# Nanobody swaps against a Bacillaceae DUF3954 domain-containing protein

Target: MVKTNIENMTAEIDLMKNCLYVVKDGQITAVSAPVSGYGEYTAIWKDGKVLDILKNERVRLMGQEAI

Starting nanobody (both chains numbered sequentially): DVQLVESGGGLVQAGGSLRVSCAASGRTSSIESMGWFRQAPGKEREFVAAIDVSSDSTYYADSVKGRFTISRDSAKNTVYLQMNSLKPEDTAVYYCAAISVVYNSEDVDLTVQFYWGQGTQVTVSS

Predicted starting complex, target first:
């Protein structure tokens, strides 16, 4: 959960929540973790600002050894 | 998106009163709070007053307590700032501000966005 404070124009984030936070031009976006709990997220930047988050989810198949 | 448009600014004598308005349009259901800031020439923008949309709780800077009143008309998505007992030091551009929170939008848990209006000039002559 994010709590806002209009007097200071700030937002407080909950450190017990696992997610990716993206801050851009007076905006904070909480991007969800992969449903499986595993994956890679890539930030695409333009003009010094995050444009997109590309989500890649991984599924570990049974019997696989770590590589 | 949310757009904020201020109106009602003008010239007023010291000791007088003036009411400024801020109309919100667009995705107004996501607004959690609205308020007023002001900026005098050569100074930083400072907080004046705010109202929480859900509770109607109000907040004021010490410099305006007892003189200014913020109120809201939920039917019109509009907040008002009634300014009484005006002083020359109240002269400033008054900006409307809003905080929007959107939950579970697309691939995100939430988005918080701050919005500003264009400002309206209030001039208090001695």
């Amino acid at each position: 959960m994010v709590k806002t404070n209009i007097e200071n124009m700030t937002a407080e984030i909950d450190l017990m929540k696992n997610c990716l936070y993206v801050v851009k031009d007076g905006q904070i976006t909480a991007v969800s973790a992969p449903v499986s709990g595993y994956g890679e997220y890539t930030a695409i930047w333009k003009d010094g600002k995050v444009l997109d988050i590309l989500k890649n989810e991984r599924v570990r198949l049974m019997g696989q050894e770590a590589i | 998106d949310v757009q904020l448009v201020e109106s009602g600014g003008g010239l007023v004598q010291a000791g007088g009163s003036l009411r400024v308005s801020c109309a919100a349009s667009g995705r107004t259901s996501s607004i959690e709070s609205m308020g007023w800031f002001r900026q005098a020439p050569g100074k930083e923008r400072e907080f004046v007053a705010a109202i929480d949309v859900s509770s109607d709780s109000t907040y004021y800077a010490d410099s305006v307590k007892g003189r200014f009143t913020i109120s809201r008309d939920s039917a019109k998505n509009t907040v008002y700032l009634q300014m009484n007992s005006l002083k020359p030091e109240d002269t400033a551009v008054y900006y409307c501000a809003a905080i929007s929170v959107v939950y579970n939008s697309e691939d995100v848990d939430l988005t918080v966005q701050f919005y500003w209006g264009q400002g309206t000039q209030v001039t208090v002559s001695s």

All structures and binding effects here are computed, not measured.

## Y103E and T111I

Q: Would Y103E with T111I hurt how this binder sticks to the target?

A: No, the pair is predicted to help. In the binder's CDR3, T111 rests against target Q27, while the greasier isoleucine also reaches T29. Position 103 has no stable contact either way. The added packing may explain the gain, though neither swap is tested alone. Both carry forward.

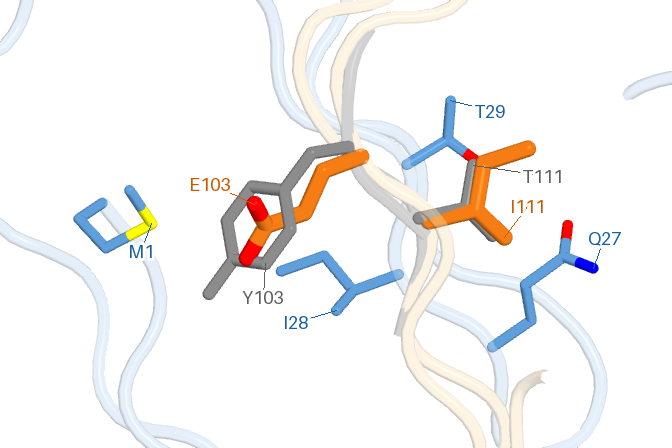
T111I and Y103E near target Q27 and T29, with old side chains gray, new ones orange and target residues blue. Each close-up shows one of several predicted models, with close polar atoms joined by dashes; the text goes by what most predictions agree on, which may be fewer bonds.

## A50V and V108T

Q: Is binding gained or reduced with A50V and V108T?

A: Greatly reduced, by prediction. Before the swaps, A50 in CDR2 touches target I6, and V108 in CDR3 lies against target T29 and V31. Valine might crowd the first site, or threonine's hydroxyl might suit the second poorly, but the mutant cannot be placed reliably enough to tell.

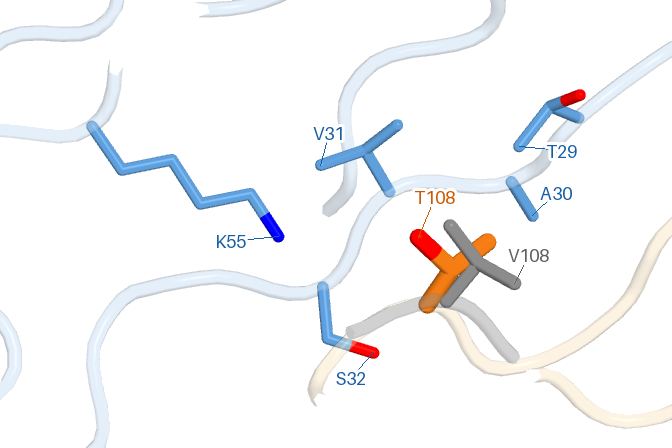
V108T with target T29 and V31.

## V112L and F114N

Q: What happens to affinity when V112L and F114N enter the binder?

A: Predicted affinity falls sharply. These CDR3 positions keep their backbone hydrogen bonds to target I28 and G26, but their packing changes. Leucine trades target V2 for A11, and asparagine still touches M9 but gives up T10. Losing a large nonpolar ring could be costly, though either swap may be responsible.

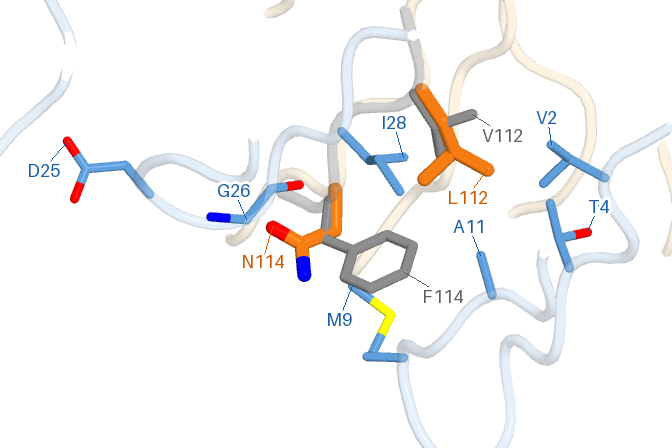
V112L and F114N among target V2, M9, A11 and I28.

## V101D and F114Y

Q: Is the V101D, F114Y mutant worse at binding than the best design so far?

A: Yes, it is predicted to be much worse. V101 in CDR3 only grazes target T4, while F114 sits against target M9 and T10. The swaps add a charge and a hydroxyl, both costly to bury, but with no dependable model of the complex that explanation is a guess.

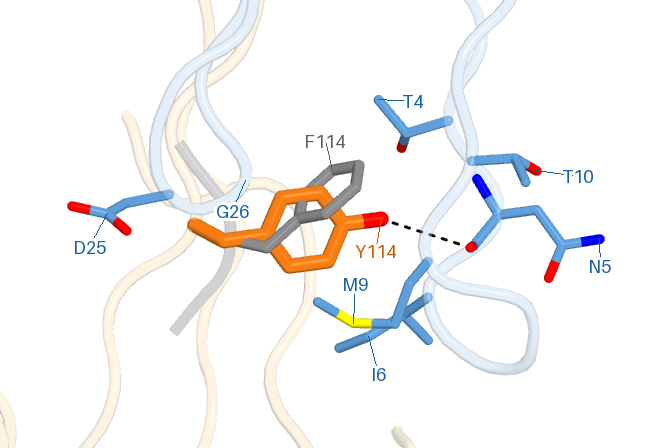
F114Y with target M9, T10 and G26.

## I111Y

Q: Consider I111Y. Does it raise, lower or preserve binding?

A: It lowers predicted binding steeply. Tyrosine hydrogen-bonds to target Q27 but loses isoleucine's contact with T29, suggesting that a compact side chain fits better. Packing also shifts farther away: binder F37 replaces A50 against target I6, and binder A97 and I99 lose target M9.

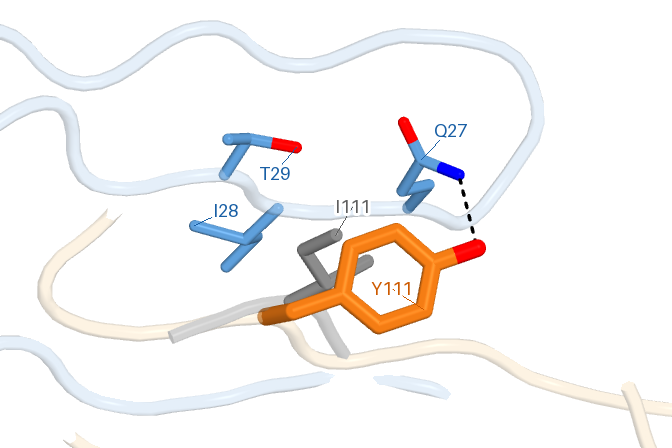
I111Y with target Q27 and T29.

## E32P and L110S

Q: True or false: the E32P, L110S mutant binds less tightly than the best design so far.

A: True, far less tightly in the prediction. Serine keeps the backbone hydrogen bond to target A30 but loses leucine's packing against M1 and V2. Proline in CDR1 drops a faint contact with target T4. The lost nonpolar surface is a plausible cause, although proline could also distort its loop.

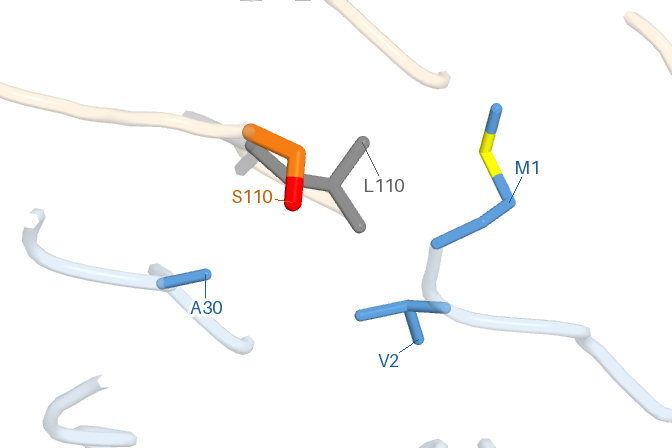
L110S with target M1, V2 and A30.

## I99L and F114Y

Q: Would I99L with F114Y weaken the binder's hold?

A: Yes, it is predicted to hurt badly. I99 in CDR3 nestles against target T4, I6 and M9, and F114 shares M9. These chemically modest swaps leave no trustworthy bound structure. Both mutants containing F114Y end this way, which casts suspicion on its hydroxyl without isolating it.

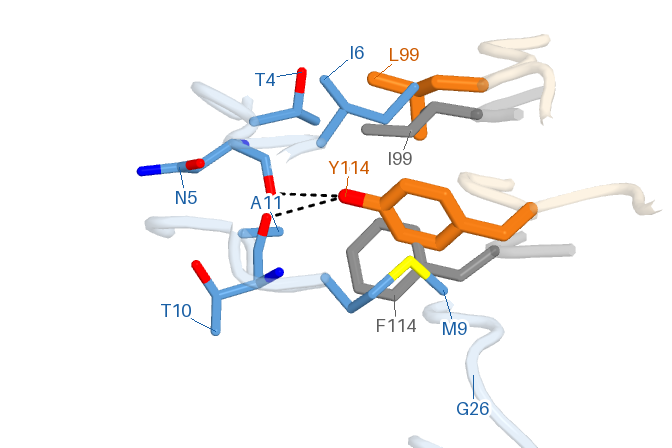
F114Y and I99L with target T4, I6, M9 and T10.

## S105D and D109P

Q: Is binding gained or reduced with S105D and D109P?

A: Reduced, the model says. In CDR3, D109 hydrogen-bonds to the backbone of target A30 and to S32. Proline, lacking both an amide hydrogen and a polar side chain, merely leans on A30, V31 and S32. Binder E106 and D107 gain backbone bonds to S32, apparently too little compensation. Position 105 makes no lasting contact in either form.

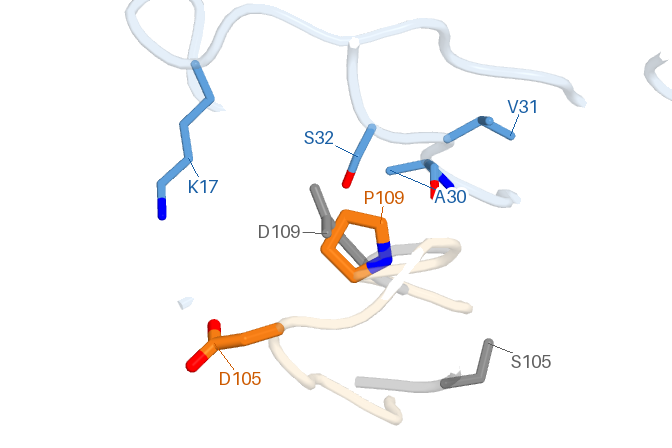
D109P and S105D with target A30, V31 and S32.

## I111L and Q113R

Q: What happens to affinity with I111L and Q113R?

A: Computed affinity drops a long way. Leucine preserves contact with target Q27 and T29. Arginine still touches Q27 but loses glutamine's hydrogen bonds to it and to the backbone of target D25 and G26. Those losses may matter, as may leucine's different branching. The packing shift around target I6 and M9 seen with I111Y recurs.

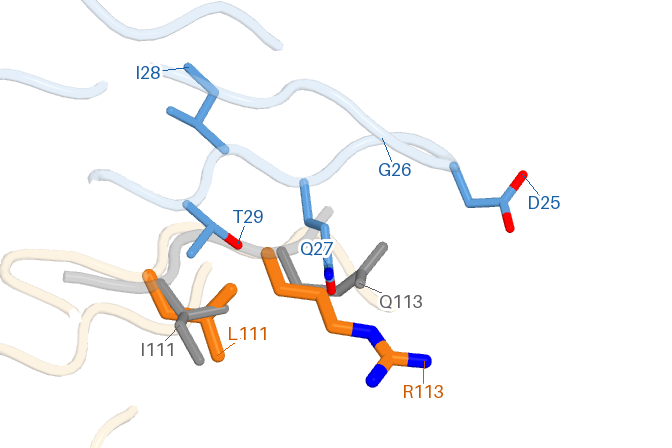
Q113R and I111L with target D25, G26, Q27 and T29.

## S33N

Q: Does the S33N mutant bind worse than the best design so far?

A: Yes, it is predicted to be worse. This CDR1 position stays against target I6, and asparagine adds a hydrogen bond to T4. Yet binder A50 loses I6, and A97 and I99 lose M9. The larger side chain may nudge this patch, but that shift also accompanies unrelated swaps, so the cause is uncertain.

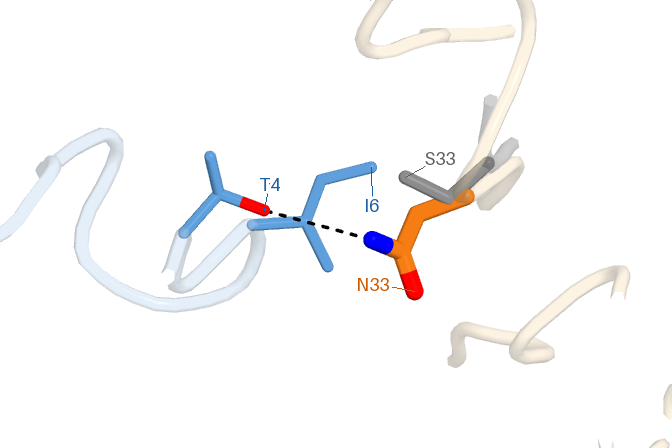
S33N with target T4 and I6.

## D107S and V112L

Q: Consider D107S with V112L. Do they raise, lower or preserve binding?

A: They lower modelled binding substantially. Serine in CDR3 keeps the backbone hydrogen bond to target K55 but removes a negative charge near that lysine. Leucine holds target T4 and I28 and again loses V2, hinting that valine's shape fits better. Neither swap is tested alone.

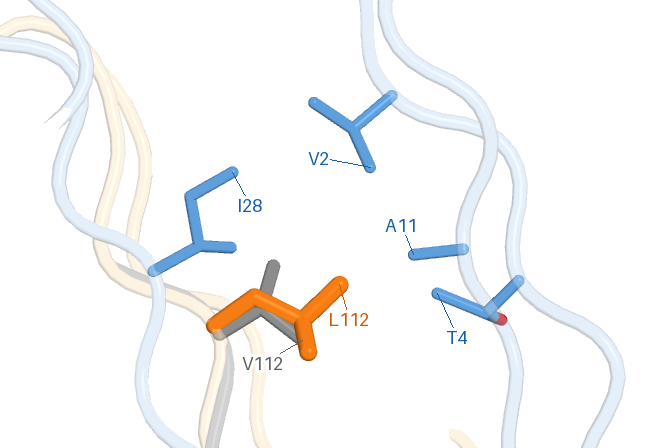
V112L with target V2, T4 and I28.

## D107Y and Q113R

Q: True or false: the D107Y, Q113R mutant binds less tightly than the best design so far.

A: True, as predicted. Tyrosine retains the backbone bond to target K55, while arginine again forfeits the hydrogen bonds to target D25, G26 and Q27. Binder V108 also loses target V31, and I111 loses T29. Together these suggest a looser fit along CDR3.

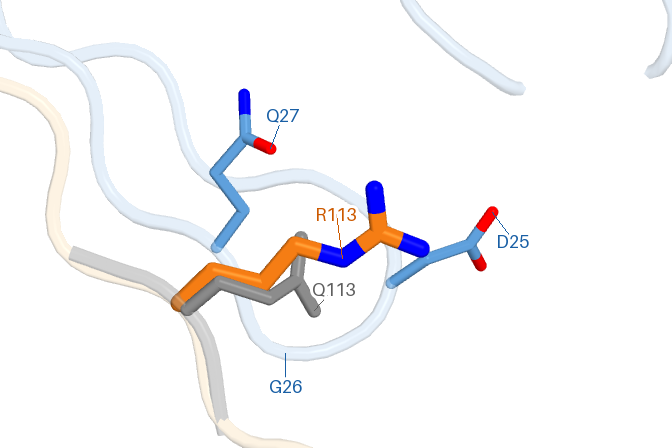
Q113R with target D25, G26 and Q27.

## D107E and Y115W

Q: Would D107E with Y115W hurt binding?

A: Yes, severely, according to the prediction. Glutamate preserves both the charge and the backbone bond to target K55. In CDR3, tryptophan loses tyrosine's marginal contact with target M9. The familiar shift around I6 and M9 returns, but the local contacts do not explain so large a drop.

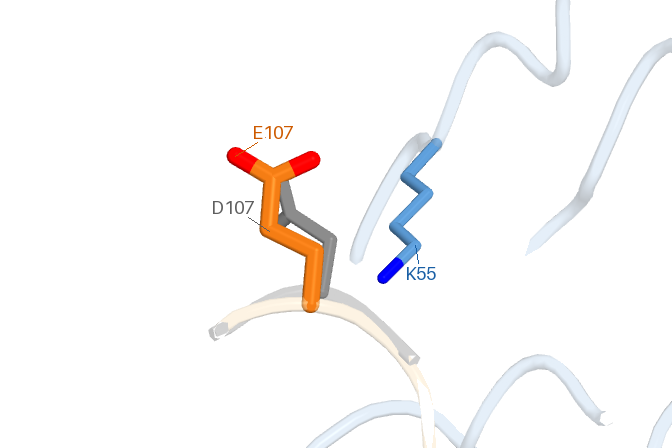
D107E with target K55.

## L110P and I111N

Q: Is binding gained or reduced with L110P and I111N?

A: Predicted binding is heavily reduced, and the binder's placement becomes uncertain. L110 has a backbone bond with target A30 and touches M1 and V2, while I111 covers Q27 and T29. Proline cannot donate a backbone hydrogen bond and asparagine offers little nonpolar surface, so either could undermine this stretch.

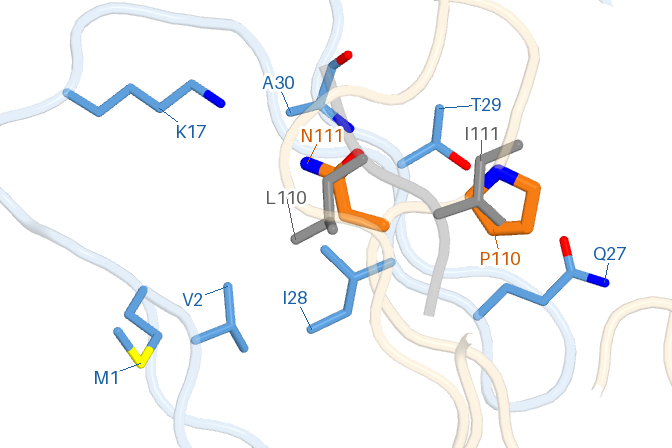
I111N and L110P with target V2, Q27, T29 and A30.

## A97I and Q113E

Q: What happens to affinity when A97I and Q113E are introduced?

A: Expected affinity falls steeply. At the base of CDR3, isoleucine keeps target M9 and adds I6, but binder I99 loses M9. Glutamate still bonds to target Q27, yet loses the D25 and G26 backbone, plausibly because it cannot donate hydrogen bonds. Crowding, lost bonds or both could be responsible.

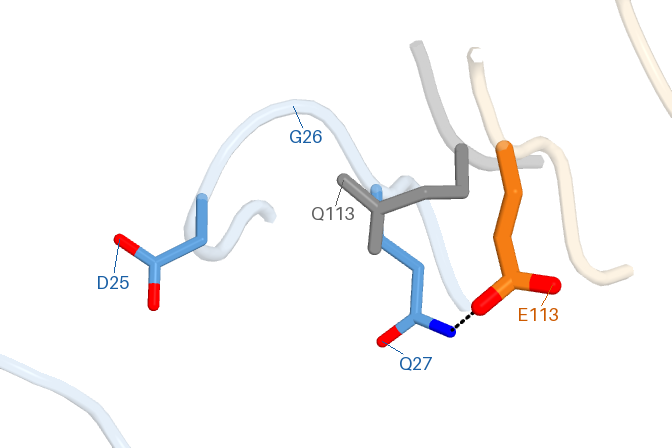
Q113E with target D25, G26 and Q27.

## L110F

Q: Is the L110F mutant worse at binding than the best design so far?

A: No, it is predicted to be better. Phenylalanine keeps target V2 and the backbone bond to A30, gives up M1, and now packs against Y21 and A30. The ring appears to fill this nonpolar site more fully. Binder D107 and D109 also gain backbone bonds to target S32. L110F carries forward.

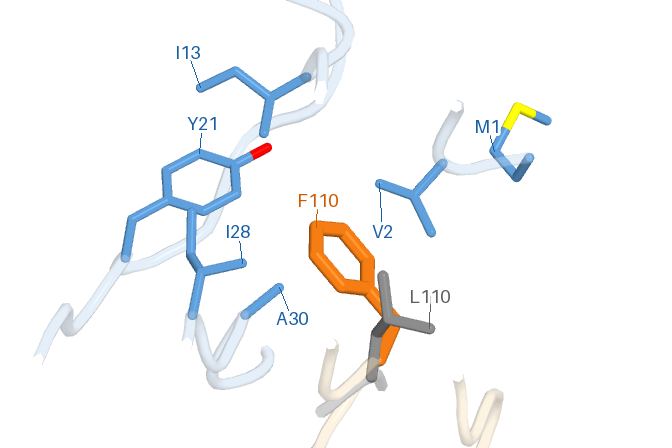
L110F with target V2, Y21 and A30.

## I99A and F110I

Q: Consider I99A with F110I. Do they raise, lower or preserve binding?

A: They lower predicted binding. Alanine still touches target T4 and I6, but isoleucine at 110 leaves V2, Y21 and A30 for Q27, losing its backbone bond. Neighboring binder residues lose contacts with target K55, T29 and S32. CDR3 seems to slip out of position, perhaps for want of the ring.

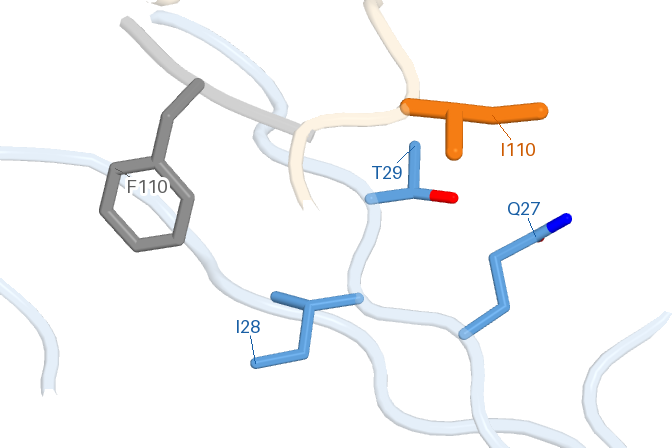
F110I near target Q27, with the old binder laid onto the new pose.

## V102I and Q113T

Q: True or false: the V102I, Q113T mutant binds less tightly than the best design so far.

A: False; it is predicted to bind more tightly. Threonine touches and hydrogen-bonds to target Q27, just as glutamine does. Position 102 in CDR3 has no persistent contact before or after. The contacts do not explain the gain, though β-branched threonine may favor an extended backbone. Both swaps are kept.

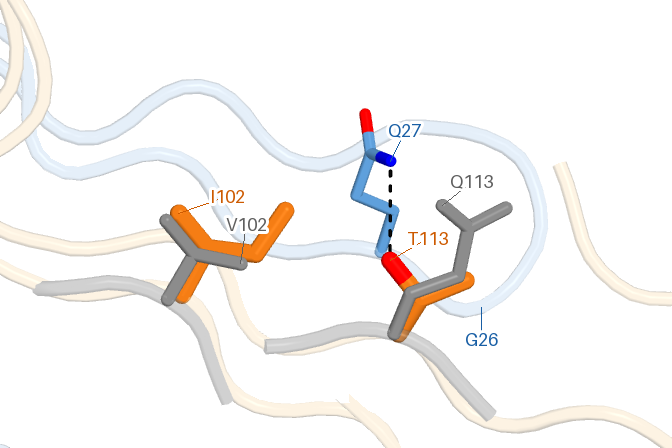
Q113T and V102I with target G26 and Q27.

## The resulting design

The best design overall combines V102I, Y103E, L110F, T111I and Q113T. It is predicted to bind far better than the starting nanobody, with a confidently modelled interface.

Sequence: DVQLVESGGGLVQAGGSLRVSCAASGRTSSIESMGWFRQAPGKEREFVAAIDVSSDSTYYADSVKGRFTISRDSAKNTVYLQMNSLKPEDTAVYYCAAISVIENSEDVDFIVTFYWGQGTQVTVSS

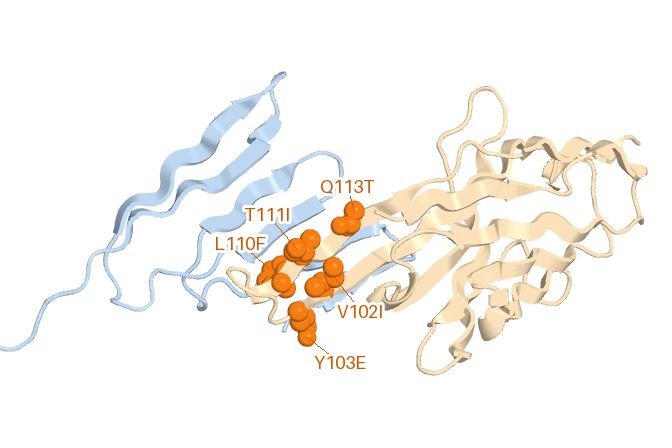
The final complex, with the target pale blue, the binder pale orange and side chains that differ from the start as orange spheres.

## What this target wants

The predictions favor a CDR3 that runs along the target's strand, with backbone hydrogen bonds from binder positions 107, 109, 110, 112 and 114 to target S32, A30, I28 and G26. Both mutants placing proline in this stretch fare worse.

The best-supported side-chain choices are phenylalanine at 110, against target V2, Y21 and A30, and isoleucine rather than tyrosine at 111, over Q27 and T29. Paired swaps more tentatively favor valine at 112, phenylalanine at 114 and a neutral hydrogen-bonding residue such as threonine at 113. The best design also keeps D107 beside target K55 and D109 beside S32.

Around target I6 and M9, the predictions favor the existing small binder residues S33, A50 and A97, alongside nonpolar F37, I99 and W116. They argue against adding bulk there, placing a charge at 113, or giving up nonpolar packing for an extra hydrogen bond.